# Side-chain changes in a minibinder for a Bacteroidota ECF sigma factor

The target is an RNA polymerase sigma-24 subunit of the ECF subfamily from Bacteroidota, or possibly one domain of it.

Target sequence: MATTALNDERLWQNLRLNEERAFSTLFERYYPQLLGYGNSLLSDPEKVKDCVQNVFMDVWRYRHALTDKVVVKTYLLSSLRKRIARLNEREHIFQKTTNLDAVEFSLNFSIEDQLIADEETAAKVQQLNRLINALPTRQKEALYLRYHQGLAVDQIAEILNINHQSVSNLLHRAILCLRKDWVGDLALLFLLLQIS

The 86-residue minibinder starts as: SPLLKAALDSLETKAEAADNDEGYDIEGSVEFLIAVARFAKNENPSKEEIEELLKLAKKYLKKLGDEDEEYAEKLKEVIKKLEESL

In silico complex, binder last:
Amino acid sequence: MATTALNDERLWQNLRLNEERAFSTLFERYYPQLLGYGNSLLSDPEKVKDCVQNVFMDVWRYRHALTDKVVVKTYLLSSLRKRIARLNEREHIFQKTTNLDAVEFSLNFSIEDQLIADEETAAKVQQLNRLINALPTRQKEALYLRYHQGLAVDQIAEILNINHQSVSNLLHRAILCLRKDWVGDLALLFLLLQIS
Amino acid sequence: SPLLKAALDSLETKAEAADNDEGYDIEGSVEFLIAVARFAKNENPSKEEIEELLKLAKKYLKKLGDEDEEYAEKLKEVIKKLEESL
Repeated sequence: MATTALNDERLWQNLRLNEERAFSTLFERYYPQLLGYGNSLLSDPEKVKDCVQNVFMDVWRYRHALTDKVVVKTYLLSSLRKRIARLNEREHIFQKTTNLDAVEFSLNFSIEDQLIADEETAAKVQQLNRLINALPTRQKEALYLRYHQGLAVDQIAEILNINHQSVSNLLHRAILCLRKDWVGDLALLFLLLQIS
Repeated sequence: SPLLKAALDSLETKAEAADNDEGYDIEGSVEFLIAVARFAKNENPSKEEIEELLKLAKKYLKKLGDEDEEYAEKLKEVIKKLEESL
């Protein structure tokens, strides 16, 4: 007898069949992750909460029209990103910005200092945070999705609406920038990046 | 080592994520485990820490299956070195 936790595929199918418990489980499973990503893209916490709630509201409302098979996490994160992008476009129009190609997302990426007990490790975490936050916005977002959200390259490509090779190039350039300025053991660099 | 403990906890969490199909990246998780093993070697890990890493490495190898031969070989080498450290 194989022990199977309720996986996303089964929950998604049950949701499409009006199972409220399946919806509640997916909400509880992914709400914190969507909130975290949203807060990295938009500095107003109340607007982020509204966007995340609206993503889930749409999933429930239109559950009968949902695609039969998806990677649920990727679908939800992509939906959130699109909603925040629409919000940012609306605000740019009203603010009459002169730089229409300017970065529309503010992404902040950091590692939790309170997990670190000694001064040497804390200094290395601070170093990594400075290096990450100096990266171009798209490189920083790709790193966040890869290491903080644990997504595969193809899933990141779907969320960012770019091809697989473009994601690979973003990640490669980001890692090269980190390695160039990193002082210390490369194993420690990758360990800290993955824990965040 | 608090950092090693945090890394081991994260490896276990990633294994649980694979069971839920949360956009799981087994290849990235194997790369992370290899990095943790290298880091632990420099930290004079306890026997218990080595045993926990070994348990996780074997669990990840099982999850890889036969489809990622390159990563499976790298993971087998890590397992061998961990066993030799006991």

The site on the target includes a largely nonpolar helical stretch from Ala187 to Ile195, a region from Arg146 to Gln155, and N-terminal residues such as Asp8 and Arg29.

All structures and effects of sequence changes are computed predictions, not measurements. Each trial alters the best binder so far, called the incumbent.

## Trial 1: glycine in place of Ala7 and Val36

Binder Ala7 rests against target Leu191, which binder Val36 only grazes. The double glycine variant is predicted to bind more weakly than the incumbent. It has no reliable pose, but glycine plausibly loosens both helices and removes nonpolar surface.

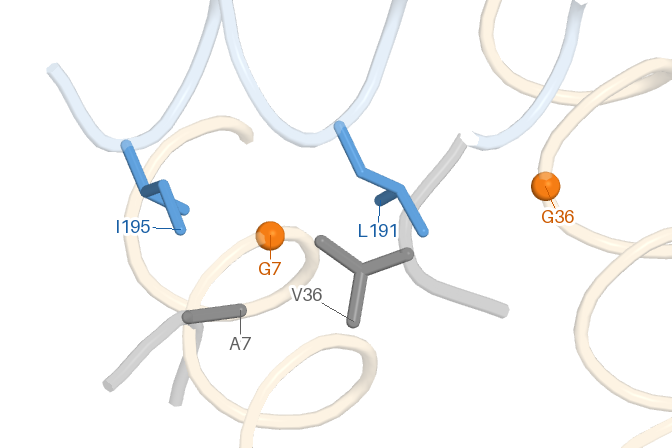
Glycines in place of binder Ala7 and Val36 beside target Leu191 and Ile195, with old side chains gray, new residues orange and target residues blue. These views use one predicted model apiece and draw its polar contacts as dashes; the text follows the consensus of the predictions, so the two can differ.

## Trial 2: phenylalanine in place of Pro2

Binder Pro2, in the first helix, touches target Ala117. The predicted binding outlook for phenylalanine is neutral, and the incumbent stays. The variant's placement is uncertain, so contacts offer no explanation.

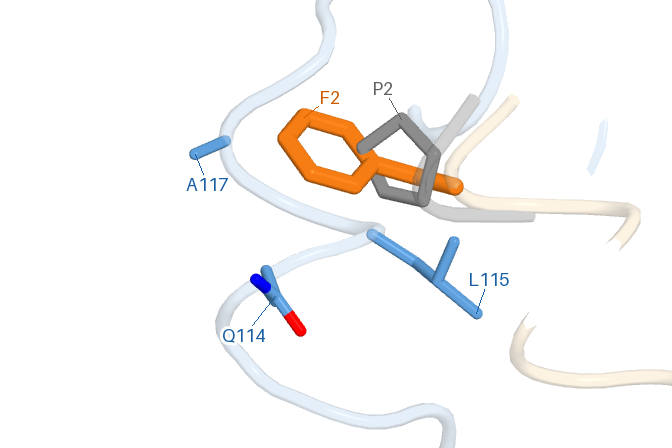
Phenylalanine in place of binder Pro2, with target Gln114, Leu115 and Ala117.

## Trial 3: tyrosine in place of Phe32, phenylalanine in place of Arg38

In the binder's second helix, Phe32 lies against target Gln194 and Arg38 skims target Ala187. With both changes, modelled binding worsens. No dependable pose emerges, and the added hydroxyl cannot be judged apart from the lost charge.

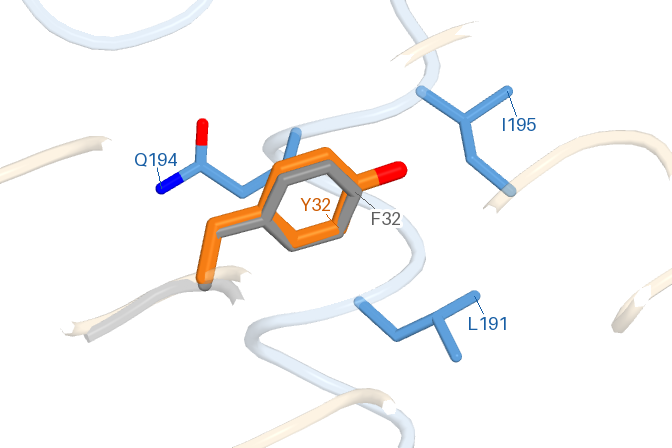
Tyrosine in place of binder Phe32, with target Leu191, Gln194 and Ile195.

## Trial 4: alanine in place of Phe32

This change removes the binder ring that meets target Gln194. Predicted affinity improves, and the variant becomes the incumbent. Ala32 still touches Gln194, while binder Val36 takes over from Ala7 against target Leu191. The smaller side chain may let the second helix settle closer.

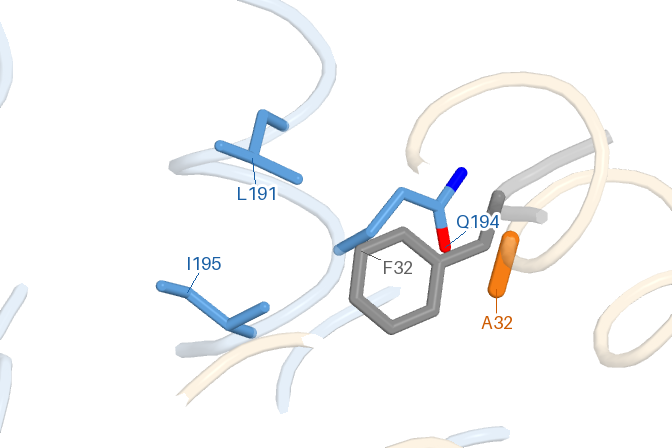
Alanine in place of binder Phe32, with target Leu191, Gln194 and Ile195.

## Trial 5: serine in place of Asp25

Asp25, in a binder loop, forms a salt bridge with target Arg146 and contacts target Leu151 and Ala152. The computed verdict on serine is beneficial, and it is carried forward.

Ser25 gives up the bridge, keeps Ala152, and hydrogen-bonds to the backbone of target Gly150 through both backbone and side chain. Binder Glu22 gains packing and ion pairing with target Arg29 and escapes the like charge of target Glu9, while binder Asn20 loses its backbone bond to target Asp8. A small hydroxyl probably suits the exposed target backbone better than a carboxylate does.

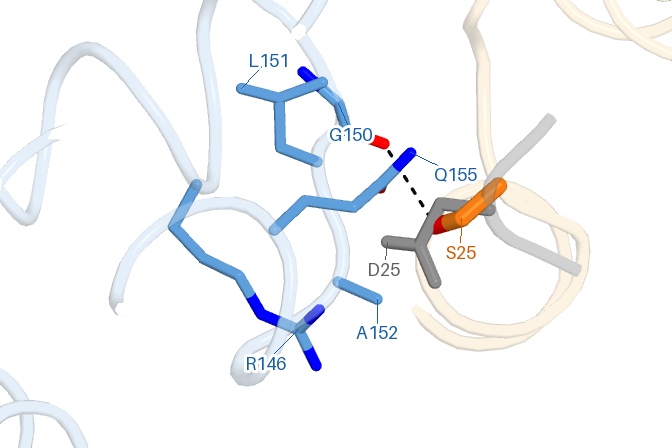
Serine in place of binder Asp25, with target Arg146, Gly150, Leu151 and Ala152.

## Trial 6: leucine in place of Phe39

Binder Phe39, in the second helix, sits against target Leu188 and Leu191. Calculations indicate that leucine strongly disfavors complex formation. The pose is unresolved, but leucine may lack the broad face needed to cover this pair.

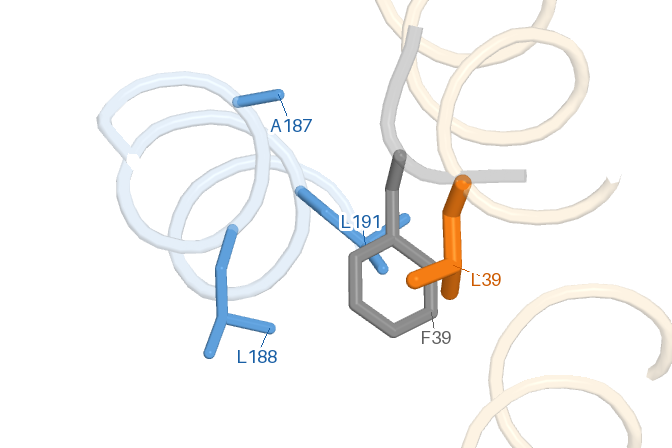
Leucine in place of binder Phe39, with target Ala187, Leu188 and Leu191.

## Trial 7: alanine in place of Ser10

Binder Ser10, in the first helix, contacts target Ile195. The alanine variant is expected to be a weaker binder than the incumbent. That contact persists, while binder Asp21 now touches target Asn7 and approaches target Asp8. Repulsion between the aspartates may contribute, though its link to the change is unclear.

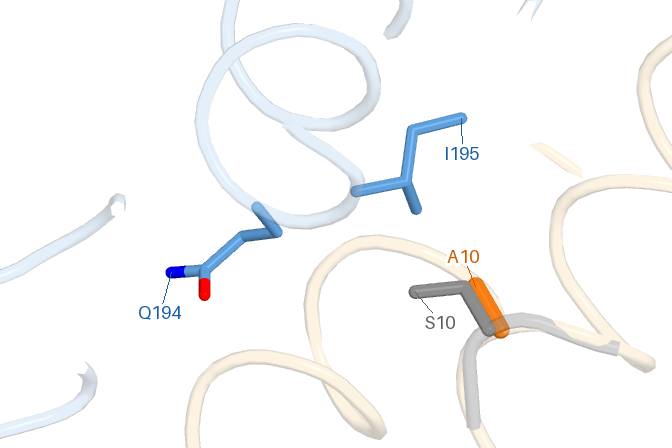
Alanine in place of binder Ser10, with target Gln194 and Ile195.

## Trial 8: glutamine in place of Glu31

Binder Glu31, in the second helix, forms a salt bridge with target Arg146. For glutamine, the modelled binding outlook is negative. The amide hydrogen-bonds to Arg146 instead, suggesting that the charge supplies attraction that a similar shape alone cannot.

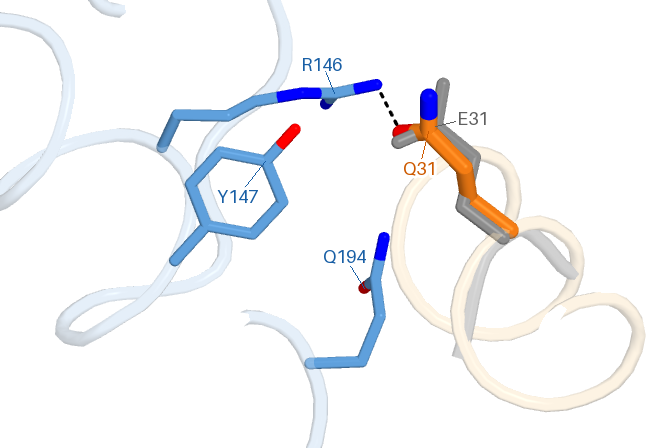
Glutamine in place of binder Glu31, with target Arg146, Tyr147 and Gln194.

## Trial 9: threonine in place of Lys14, methionine in place of Glu22

Binder Lys14, in the first helix, hydrogen-bonds to the backbone of target Gln194, and binder Glu22 pairs with target Arg29. When both change, predicted binding worsens sharply. No trustworthy pose results. Threonine probably cannot reach as far, and methionine cannot form a salt bridge, but neither effect is isolated.

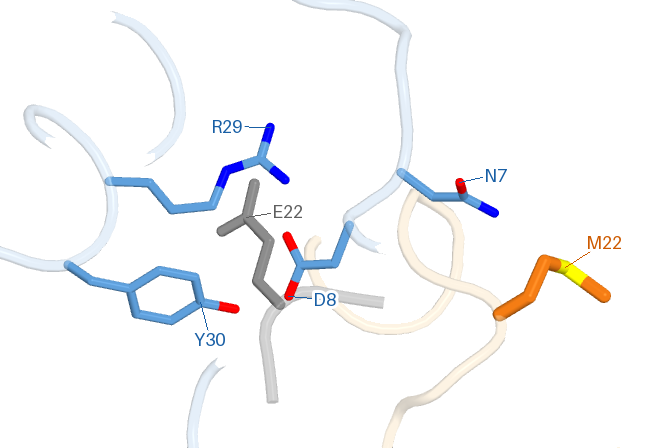
Methionine in place of binder Glu22, overlaid on the earlier design's pose, with target Asn7, Asp8, Arg29 and Tyr30.

## Trial 10: valine in place of Ala7

In the incumbent, Ala7 only brushes target Leu191 and Ile195. With valine, computed affinity falls steeply. The variant cannot be placed reliably; a branched side chain may crowd the interface or suit the helix poorly.

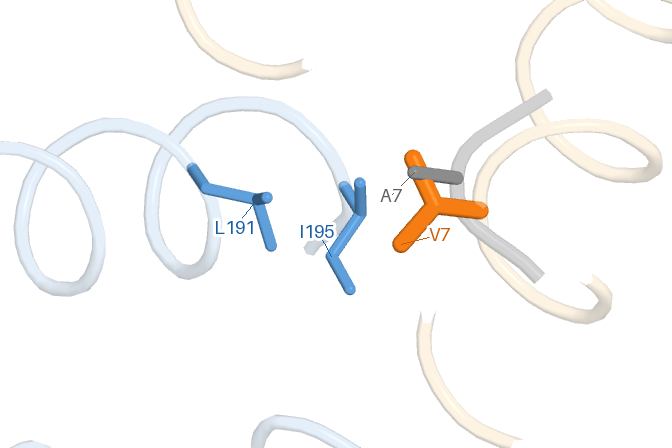
Valine in place of binder Ala7, with target Leu191 and Ile195.

## Trial 11: valine in place of Tyr24

Tyr24, in the binder loop, leans on target Gly150. Valine is predicted to be about inconsequential, so the incumbent stays. Val24 scarcely reaches Gly150, and binder Lys14 loses its bond to target Gln194, suggesting that neither the ring nor that bond is essential.

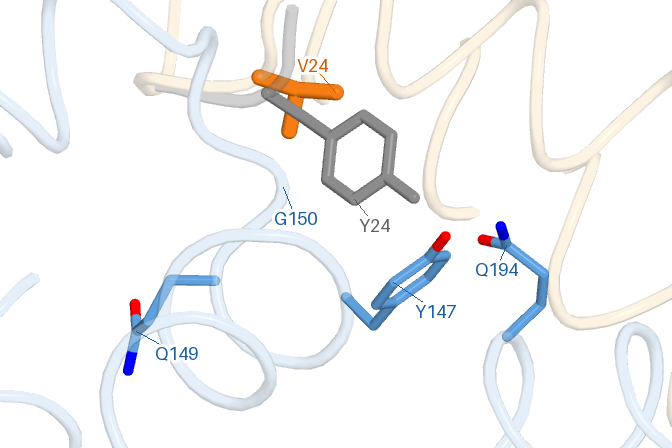
Valine in place of binder Tyr24, with target Tyr147, Gln149, Gly150 and Gln194.

## Trial 12: leucine in place of Ala7, tyrosine in place of Lys14

Binder Ala7 lightly touches target Leu191 and Ile195, and binder Lys14 bonds to the backbone of target Gln194. By calculation, the two changes greatly disfavor complex formation. No pose is dependable. Crowding at position 7 would agree with trial 10, but the tyrosine may also contribute.

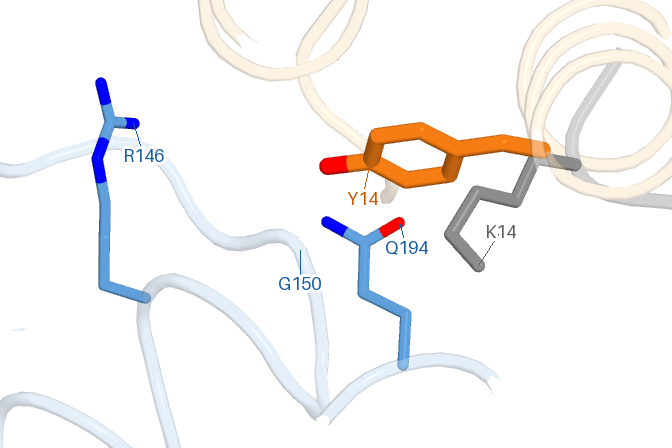
Tyrosine in place of binder Lys14, with target Arg146, Gly150 and Gln194.

## Trial 13: leucine in place of Tyr24 and Phe39

Binder Tyr24 meets target Gly150, and binder Phe39 covers target Leu188 and Leu191. The double leucine variant is modelled as a far weaker binder than the incumbent. Its placement is uncertain. Leu39 alone causes a large setback in trial 6 and could account for this one.

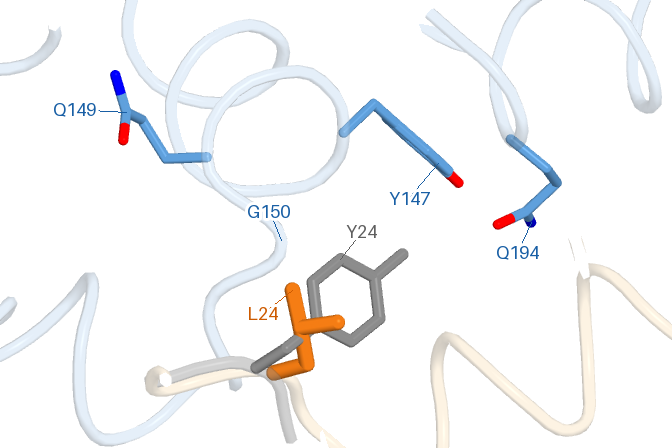
Leucine in place of binder Tyr24, with target Tyr147, Gln149 and Gly150.

## Trial 14: lysine in place of Ala6, isoleucine in place of Tyr24

Binder Ala6, in the first helix, contacts target Leu115, and binder Tyr24 contacts target Gly150. The computed binding outlook is positive, and both changes are kept.

Lys6 retains the Leu115 contact, while Ile24 grazes target Lys73, Gln149 and Gly150. Binder Lys14 and Ser25 lose their side-chain hydrogen bonds to the target backbone. These contacts do not explain the gain, and neither change can be credited alone.

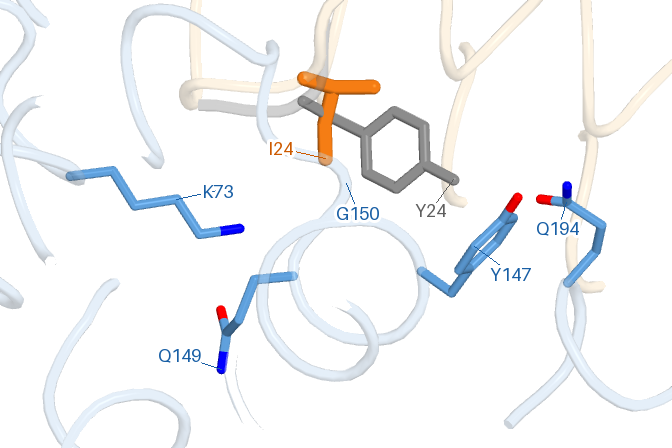
Isoleucine in place of binder Tyr24, with target Lys73, Gln149 and Gly150.

## Trial 15: valine in place of Ser10, tyrosine in place of Phe39

Binder Ser10 adjoins target Ile195, and binder Phe39 lies on target Leu188 and Leu191. With this pair of changes, predicted binding improves, giving a new incumbent. Both positions keep their partners, and binder Leu3 gains contact with target Leu192. Valine may better match the nonpolar Ile195 while tyrosine preserves the ring, though their separate contributions are unknown.

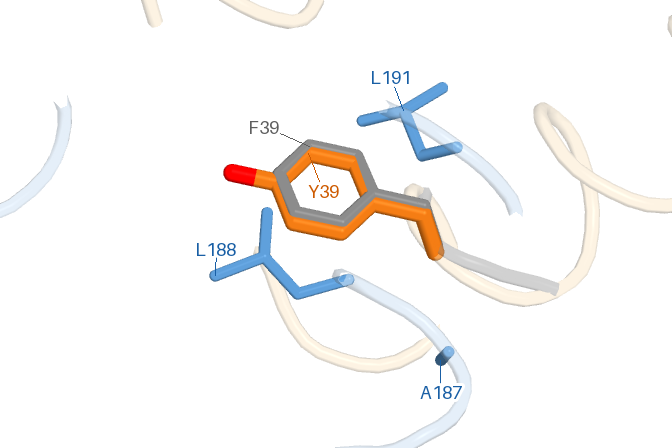
Tyrosine in place of binder Phe39, with target Ala187, Leu188 and Leu191.

## Trial 16: leucine in place of Glu31

The incumbent's Glu31 still pairs with target Arg146. With leucine, expected affinity is much lower. Leu31 finds no consistent partner, and binder Leu3 loses target Leu192. As with glutamine, the missing salt bridge is the likely cause, and leucine cannot offer even a hydrogen bond.

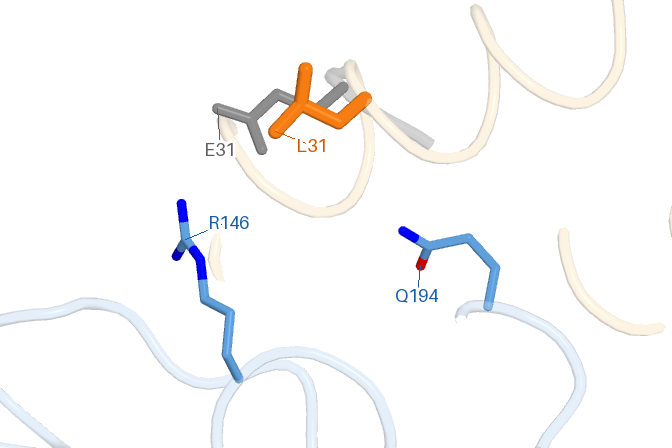
Leucine in place of binder Glu31, with target Arg146 and Gln194.

## Trial 17: valine in place of Glu31, serine in place of Ala35

Binder Glu31 bridges to target Arg146, and Ala35, one helical turn along, rests on target Phe190. The computed verdict on the pair is detrimental. Val31 only skims target Gln194, and Ser35 makes faint contact with Phe190 and Gln194. Loss of charge again fits, though poorer packing at position 35 may share responsibility.

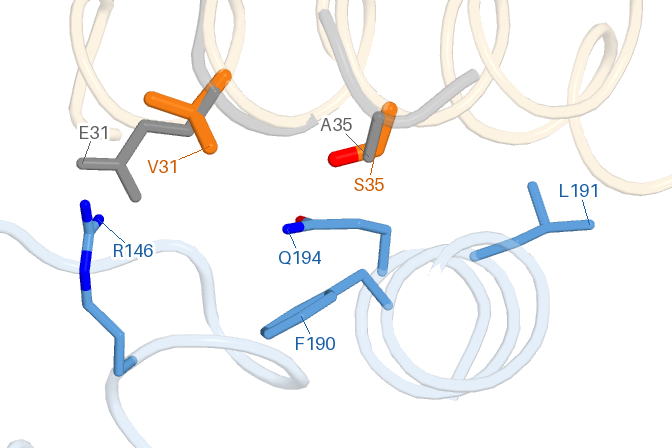
Valine and serine in place of binder Glu31 and Ala35, with target Arg146, Phe190 and Gln194.

## The resulting design

The best design is that of trial 15, predicted to bind far better than the start. It carries Lys6, Val10, Ile24, Ser25, Ala32 and Tyr39, and its interface is modelled with confidence.

Final sequence: SPLLKKALDVLETKAEAADNDEGISIEGSVEALIAVARYAKNENPSKEEIEELLKLAKKYLKKLGDEDEEYAEKLKEVIKKLEESL

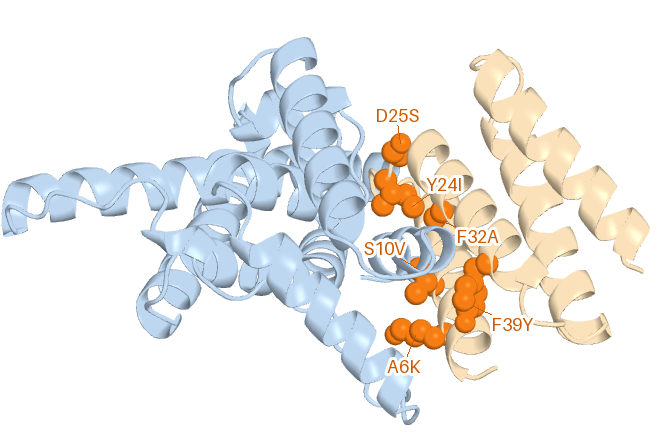
The final complex, with the target pale blue, the binder pale orange and side chains differing from the start as orange spheres.

## What the predictions favor

Along the target's nonpolar helix, the predictions favor an aromatic ring at binder position 39, over target Leu188 and Leu191, and small side chains at positions 7 and 32. Binder Leu3, Val10, Ala35 and Val36 complete this nonpolar face against target Phe190, Leu191, Leu192 and Ile195.

In the polar regions, they favor glutamate at binder position 31, opposite target Arg146, and serine at 25, beside the backbone of target Gly150. The final binder loop also links Glu22 to target Arg29 and Tyr30, Gly23 to target Gln155, and Asn20 once more to target Asp8, though no trial isolates these contacts. Position 24 accepts a branched aliphatic side chain.

The predictions argue against leucine at binder position 39, a neutral residue at 31, added bulk at 7, and the combined changes that put glycine in both helices or remove Lys14 and Glu22 together.